Designing a nanobody against a fungal ABM domain

The target is an ABM domain-containing protein from the fungal family Botryosphaeriaceae, and the sequence may be just one domain of it. The site is a largely helical surface, rich in charged residues, with an adjoining loop and strand.

Target sequence: MSGVTVIAVITPKAEHKAVALEGFSRLAAEVEKNEPDCTVFRIHETEEGEFVIFQQYKTKAAWEAHQNSEYSKKARASSEAAGGLAKEPSVKVFSSTGTAGFGPR

Starting nanobody: QVQLVESGGGLVQPGGSLRLSCVASGFTSSYDFINWFRQAPGKEREFVAGVYKSDSTTYYADSVKGRFTVSRDDAKNTVYLQMNSLKPEDTGVYYCKRRDQYTGKSLWGQGTQVTVSS

Co-folded model of the target and the binder:
């Protein structure tokens, strides 16, 4: 069973951007503490104000456990409940093509 | 497959009350939050209220706080929106929505019309 990479794109409305980033930071802290099989969890931002969360998990099961955690579910519910999103979220789950490309260690 | 069906809309005078229902069917265990949105003529859909399934945490838009209450009945896979002290500006089509927790795609119900007028 190979690892999976996940890209989630979350686009808050401009007035909610700071609150959203604080929420992502709290989520990342929960993941770092509780999910040793999540090996990368990194928040990036485009110039247009989209948050791009790059994630790597040792197994698909680890990613599914992340999605089912109470803190992840609550983070998703809170972001939408605030009326804070400008766009529908996008989530892509993918695997390496094997030997194509390169990456760090 | 999850489907969401709203009901309970109608015509009501200002100051009146309505209770909307959103019944979920299919794989309901995969959803964690059901939201209510509304859309007035010529306007975009706007968030109204929601309930988080796991711990019953609720959220409200400022325009409805104190007047609307969201609740749920897990035995019936139903989320309710109790709307009190209705105003003409509450008129619109009310939708329930959930987001697929794995793909992030939205699933919307068909909507139920609420009309508040004299």
């Amino acid at each position: 069973m190979s690892g999976v990479t996940v890209i989630a794109v979350i686009t808050p409305k401009a007035e909610h951007k700071a609150v959203a980033l604080e929420g992502f930071s709290r989520l990342a802290a929960e993941v770092e503490k509780n999910e040793p099989d999540c090996t990368v969890f990194r928040i990036h931002e485009t110039e247009e104000g989209e948050f791009v969360i790059f994630q790597q998990y040792k197994t698909k099961a680890a990613w599914e456990a992340h999605q089912n955690s109470e803190y992840s579910k609550k983070a998703r519910a809170s972001s939408e409940a605030a009326g804070g999103l400008a766009k529908e979220p996008s989530v892509k789950v993918f695997s390496s093509t094997g030997t194509a490309g390169f990456g760090p260690r | 497959q999850v489907q969401l069906v709203e009901s309970g809309g109608g015509l009501v005078q200002p100051g009146g009350s309505l209770r909307l229902s959103c019944v979920a069917s299919g794989f309901t265990s995969s959803y964690d939050f059901i939201n209510w949105f509304r859309q007035a003529p010529g306007k975009e859909r706007e968030f109204v209220a929601g309930v988080y399934k796991s711990d019953s945490t609720t959220y409200y838009a400022d325009s409805v706080k104190g007047r609307f209450t969201v609740s749920r009945d897990d035995a019936k896979n139903t989320v309710y929106l109790q709307m009190n002290s209705l105003k003409p500006e509450d008129t619109g089509v009310y939708y329930c929505k959930r987001r697929d927790q794995y793909t992030g795609k939205s699933l919307w119900g068909q909507g139920t019309q609420v009309t508040v007028s004299s």

Numbering is sequential along each chain, not by an antibody scheme. Every structure and effect described here is computed, and none is measured. Each design adds mutations to the baseline, the best nanobody so far, and is compared with it.

What does D32E + Y102W do? Asp32 in CDR1 forms a salt bridge with target Arg76, while Tyr102 in CDR3 packs against target Trp63, Glu64 and Gln67 and hydrogen-bonds to Asn68. The pair is predicted to be deleterious, and no reliable binding pose emerges. Either the longer acid or the bulkier ring may fit poorly.

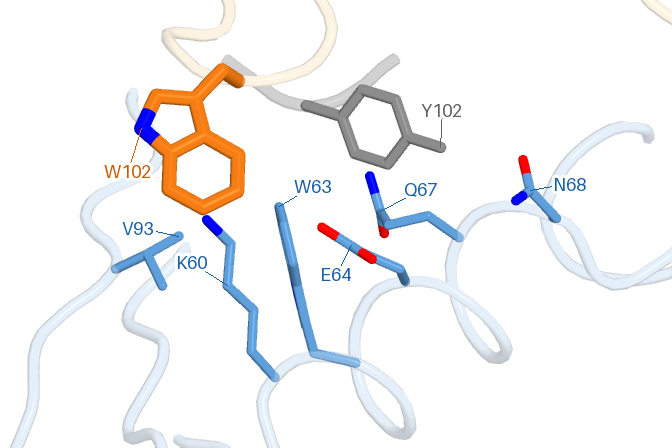
Y102W is shown near target Trp63, Glu64, Gln67 and Asn68, with the old side chain gray, the new one orange and target residues blue. Here and below, any dashes link polar atoms that lie close in one sampled model; the text goes by what most predictions agree on, which may be fewer bonds.

How does F33P + N35D fare? In CDR1, Phe33 rests on target Ala77 and Asn35 grazes target Glu80. Predicted affinity is lower, and the placement is uncertain. Proline may distort the loop, and aspartate could be repelled by Glu80.

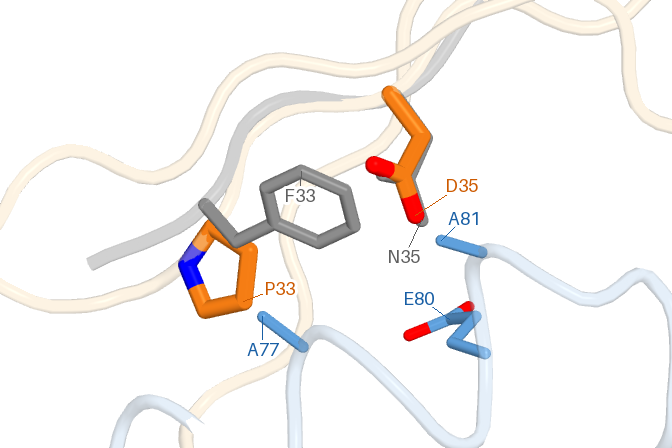
F33P + N35D is shown with target Ala77, Glu80 and Ala81.

What about F33I + T103S? Phe33 covers target Ala77, and Thr103 in CDR3 only brushes target Val91. This is computed to be unfavorable, with no dependable pose. Both side chains shrink, which might cost packing.

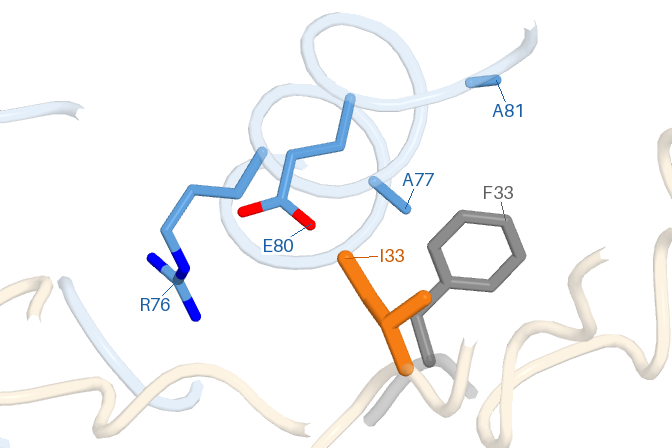
F33I is shown with target Arg76, Ala77, Glu80 and Ala81.

What follows from D32R + T57Q? Asp32 pairs with target Arg76, and Thr57 in CDR2 lies at the edge of target Lys74. The design is predicted to be damaging and cannot be placed with confidence. An arginine facing Arg76 would plausibly turn attraction into repulsion.

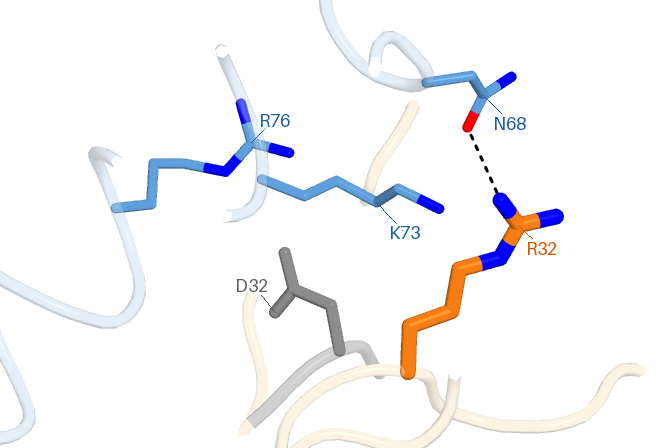
D32R is shown with target Asn68, Lys73 and Arg76.

How does D32S + D55G compare? Asp32 and CDR2's Asp55 form salt bridges with target Arg76 and Lys74, respectively. Predicted affinity is lower, and the pose is unresolved. Losing both bridges together may be too much for this starting interface.

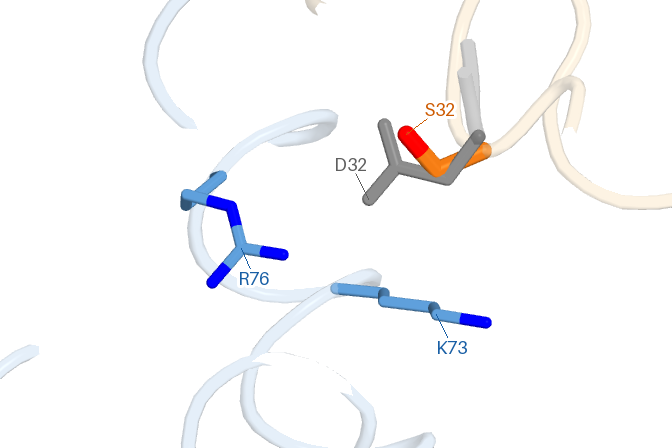
D32S is shown with target Lys73 and Arg76.

What happens with F33D + Q101G? Phe33 lies on target Ala77, while Gln101 in CDR3 hydrogen-bonds to target Asn68 and, through its own backbone, to Gln67. The result is computed to be unfavorable, with no trustworthy pose. Glycine may loosen CDR3, and aspartate would put a charge near target Glu80.

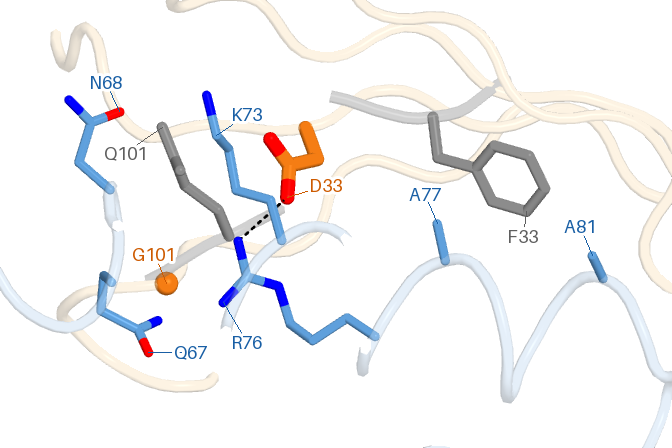
F33D + Q101G is shown with target Gln67, Asn68, Arg76 and Ala77.

And I34M + Q101K? Ile34 in CDR1 has no consistent target contact, whereas Gln101 bonds to target Gln67 and Asn68. This pair is predicted to be beneficial and becomes the baseline. Lys101 keeps both bonds, Met34 stays out of contact, and the binder's Asn35 gains a hydrogen bond to target Glu80. A subtle repositioning of the loops may be responsible, but neither mutation can be credited alone.

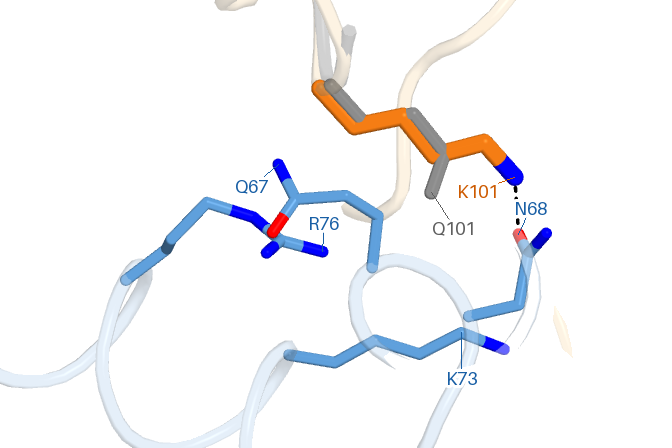
Q101K is shown with target Gln67, Asn68, Lys73 and Arg76.

What does D55S + G104M bring? Asp55 no longer contacts the target steadily, and Gly104 in CDR3 skims target Glu88, Pro89 and Val91. Predicted affinity is higher, so both mutations are carried forward. Ser55 makes no lasting contact, but Met104 packs against target Arg76, Pro89 and Val91, probably filling a greasy space that glycine leaves empty.

The interface also shifts. The binder's Tyr52 gains a hydrogen bond to the backbone of target Lys73, and Lys101 packs on target Asn68. The binder's Asp32 and Phe33 let go of target Arg76, and Asp32 also leaves Lys73, so the original salt bridge appears dispensable here.

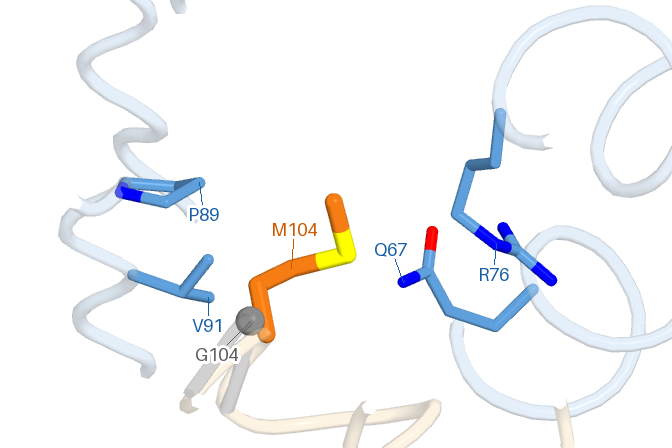
G104M is shown with target Gln67, Arg76, Pro89 and Val91.

Where does Y59N + S106D lead? Tyr59 in CDR2 packs on target Ala77, and Ser106 in CDR3 hydrogen-bonds to target Glu88 through both backbone and side chain. The design is predicted to be strongly deleterious, leaving no reliable pose. It likely suffers from losing an aromatic cover, from setting an acid against Glu88, or both.

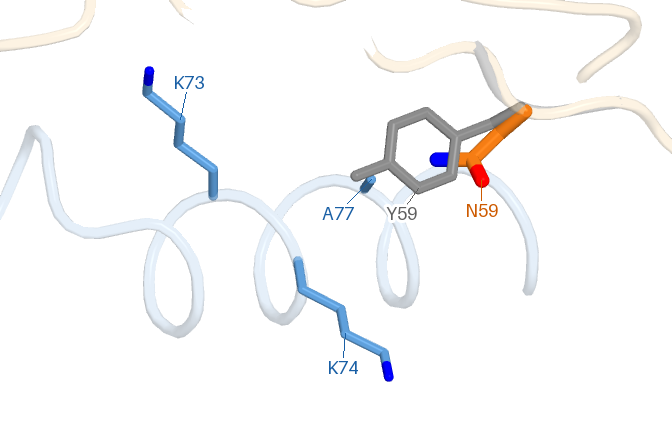
Y59N is shown with target Lys73, Lys74 and Ala77.

How about M104L + S106Y? Met104 nestles among target Arg76, Pro89 and Val91, and Ser106 holds target Glu88. Predicted affinity is far lower, and the placement is unclear. Branched leucine may fit less well than flexible methionine, or tyrosine may be too large for serine's spot.

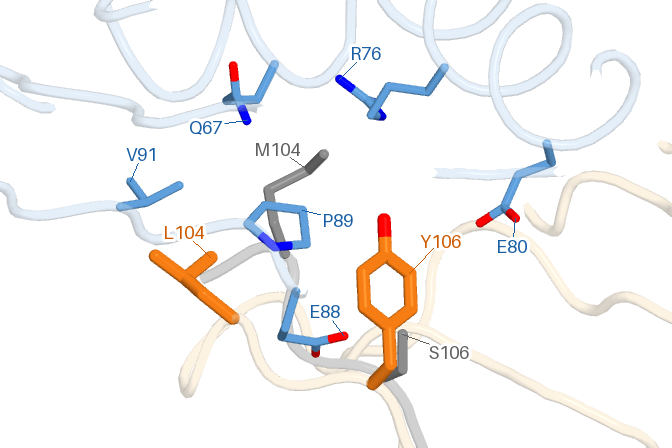
M104L + S106Y is shown with target Arg76, Glu88, Pro89 and Val91.

What is the effect of Y52R + S106R? Tyr52 in CDR2 packs on target Lys73 and bonds to its backbone, while Ser106 bonds to target Glu88. This is computed to be highly unfavorable, with no settled pose. Arg52 could be repelled by Lys73, and Arg106, though opposite in charge to Glu88, may be too long.

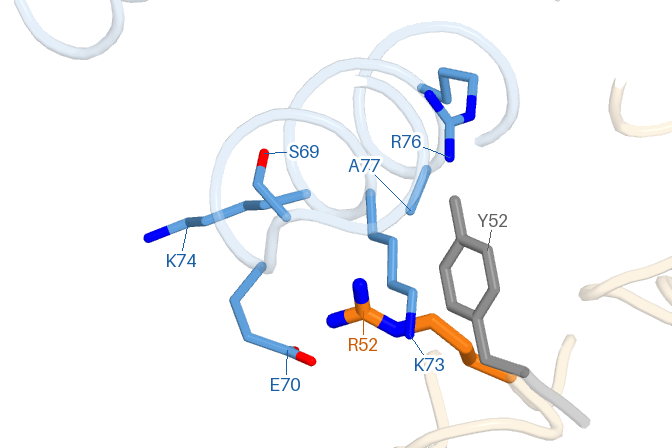
Y52R is shown with target Glu70, Lys73, Lys74 and Arg76.

What comes of K97H + Y102T? Lys97 in CDR3 forms a salt bridge with target Glu80, and Tyr102 spans target Trp63, Glu64, Gln67 and Asn68. The pair is predicted to be severely damaging and yields no credible pose. Histidine, short and mostly uncharged, probably cannot keep the bridge, and threonine offers little packing surface.

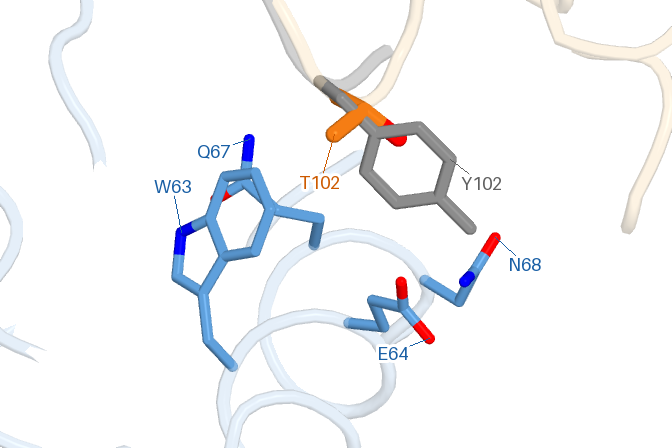
Y102T is shown with target Trp63, Glu64, Gln67 and Asn68.

How does K101H + Y102M perform? Lys101 bonds to target Gln67 and Asn68 and packs on the latter, to which Tyr102 also bonds. Predicted affinity is lower. His101 keeps the hydrogen bonds but loses the packing, while Met102 still lies against target Trp63, Glu64 and Gln67 but makes no bond to Asn68. A looser hold on Asn68 is the likely cost.

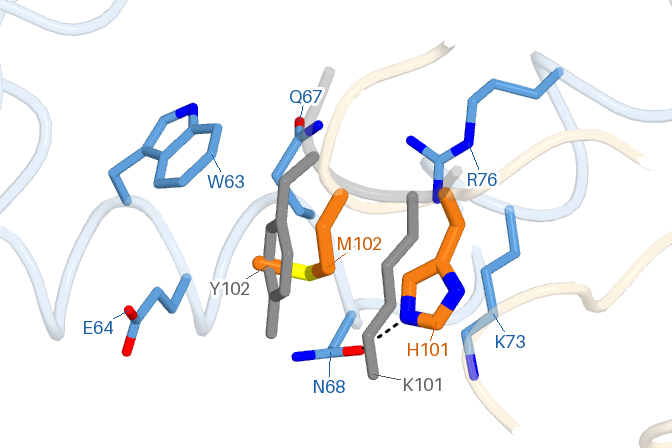
K101H + Y102M is shown with target Trp63, Glu64, Gln67 and Asn68.

What does F33M + S106Y give? Phe33 now packs on target Ala77 and Glu80, and Ser106 grips target Glu88. The design is computed to be very unfavorable and lacks a dependable pose. Tyr106 recurs with a different partner, which suggests that its bulk is a problem.

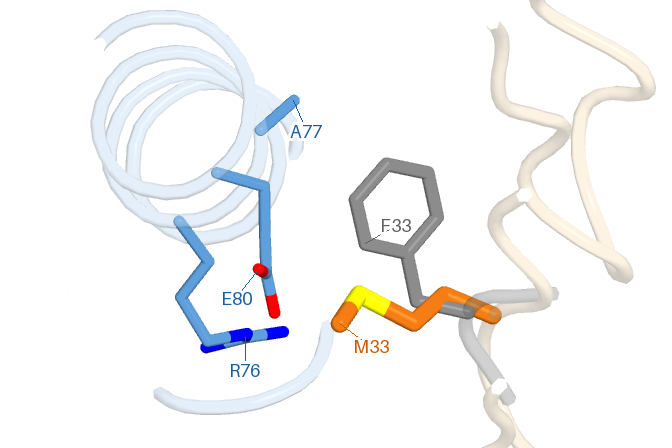
F33M is shown with target Arg76, Ala77 and Glu80.

And F33L + S106Y? The same contacts are at stake, Phe33 with target Ala77 and Glu80 and Ser106 with target Glu88. Predicted affinity is far lower, again without a clear placement. Suspicion of Tyr106 grows, although it is never tested alone.

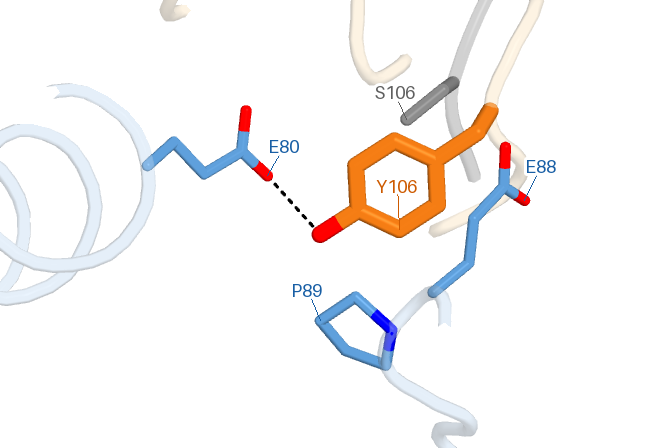
S106Y is shown with target Glu80, Glu88 and Pro89.

What happens with F33Q + Y52F? Phe33 covers target Ala77 and Glu80, and Tyr52 both packs on and bonds to target Lys73. This is predicted to be advantageous and becomes the new baseline. Gln33 hydrogen-bonds to the backbone of target Arg76, Phe52 packs on target Lys73 and Ala77, and the binder's Arg99 gains a salt bridge to target Glu88. The two positions seem to trade jobs, with Phe52 covering Ala77 and Gln33 supplying the backbone bond, so the gain may need both.

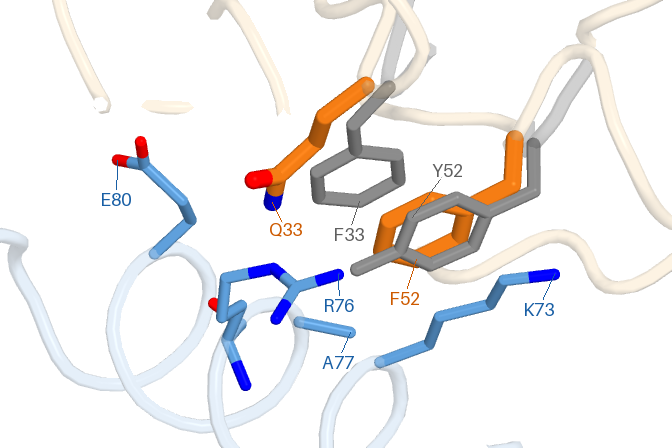
F33Q + Y52F is shown with target Lys73, Arg76, Ala77 and Glu80.

How does R99Y + K105R turn out? In CDR3, Arg99 bridges target Glu80 and Glu88 and packs on Pro89, while Lys105 only grazes Glu88. The pair is predicted to be strongly deleterious, with no reliable pose. Since position 105 keeps its charge, losing the cation between two target acids is the likelier cause.

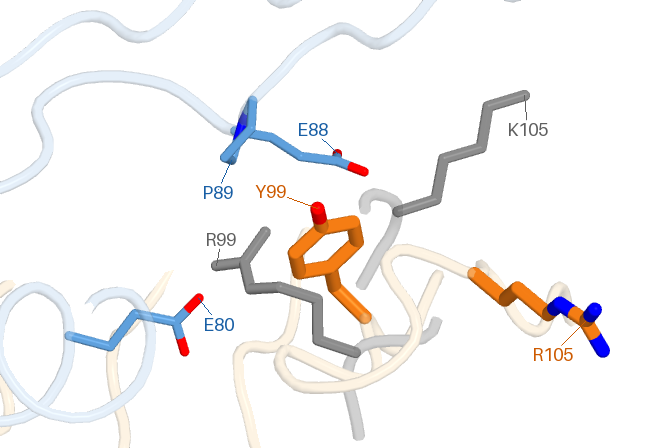
R99Y + K105R is shown with target Glu80, Glu88 and Pro89.

What about N35D + Y102F? Asn35 lightly touches target Glu80, and Tyr102 packs on target Trp63, Glu64 and Gln67 while bonding to Asn68. The outcome is computed to be unfavorable. Asp35 sits close to the like-charged Glu80, Phe102 keeps only the packing on Glu64 and Gln67, and the binder's Arg99 loses its bridge to target Glu88. Both repulsion and the missing hydroxyl may contribute.

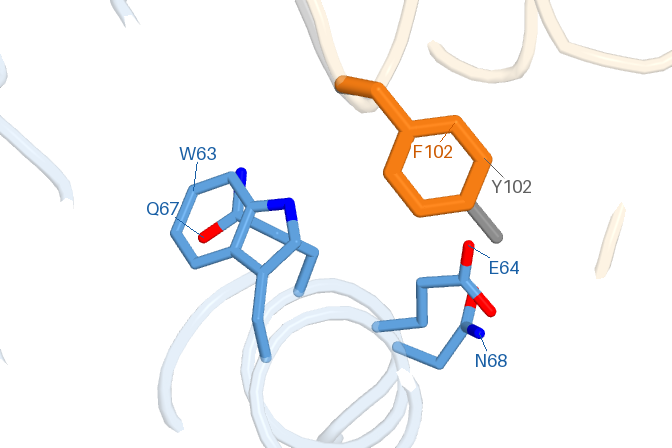
Y102F is shown with target Trp63, Glu64, Gln67 and Asn68.

What does Y59W + Y102H do? Tyr59 rests on target Ala77, and Tyr102 reaches from target Trp63 to Asn68. Predicted affinity is lower. Trp59 still packs on Ala77, while His102 packs on target Trp63 and Glu64 and bonds to Glu64, abandoning Gln67 and Asn68. The binder's Asp32, Gln33 and Phe52 gain contacts with target Arg76, but Ser54 loses its bond to target Lys73 and Lys101 its packing on target Asn68. The new contacts apparently do not make up for those lost.

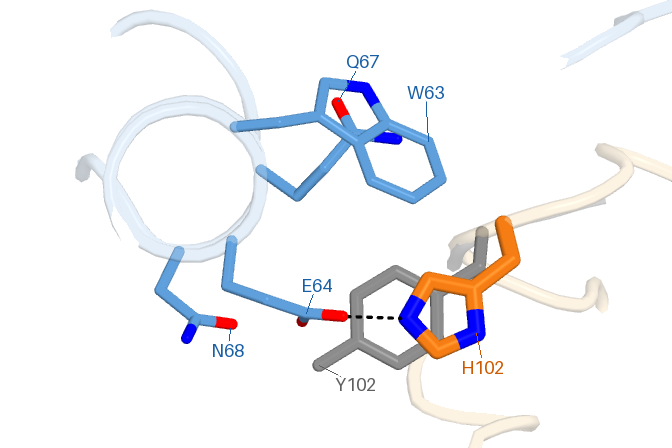
Y102H is shown with target Trp63, Glu64, Gln67 and Asn68.

The best design overall carries F33Q + I34M + Y52F + D55S + Q101K + G104M. Its predicted affinity is far higher than that of the starting nanobody, though the modelled interface is only moderately confident.

Final nanobody: QVQLVESGGGLVQPGGSLRLSCVASGFTSSYDQMNWFRQAPGKEREFVAGVFKSSSTTYYADSVKGRFTVSRDDAKNTVYLQMNSLKPEDTGVYYCKRRDKYTMKSLWGQGTQVTVSS

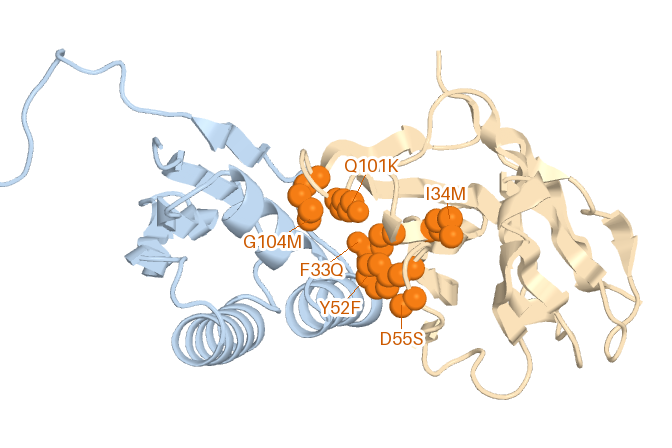
The final complex is shown with the target pale blue, the binder pale orange and the mutated side chains as orange spheres.

The predictions favor a binder that leans heavily on CDR3. Target Glu80 and Glu88 want long cations, the binder's Lys97 and Arg99, with a small hydrogen-bonding Ser106 beside Glu88. Target Arg76, Pro89 and Val91 suit a flexible hydrophobic side chain, Met104. The patch from target Trp63 to Asn68 favors Tyr102, which combines a ring with a hydroxyl, alongside Lys101.

Along the target's Lys73 to Ala81 stretch, the predictions favor aromatic packing from the binder's Phe47, Phe52 and Tyr59, with hydrogen bonds from Gln33 and Ser54. The binder's framework Glu44 adds a salt bridge to target Lys13. They argue against acids near target Glu80 or Glu88, arginine at binder positions 32 or 52, bulk at 106, and replacing Lys97, Arg99 or Tyr102. Because the mutations all come in pairs, these preferences remain inferences.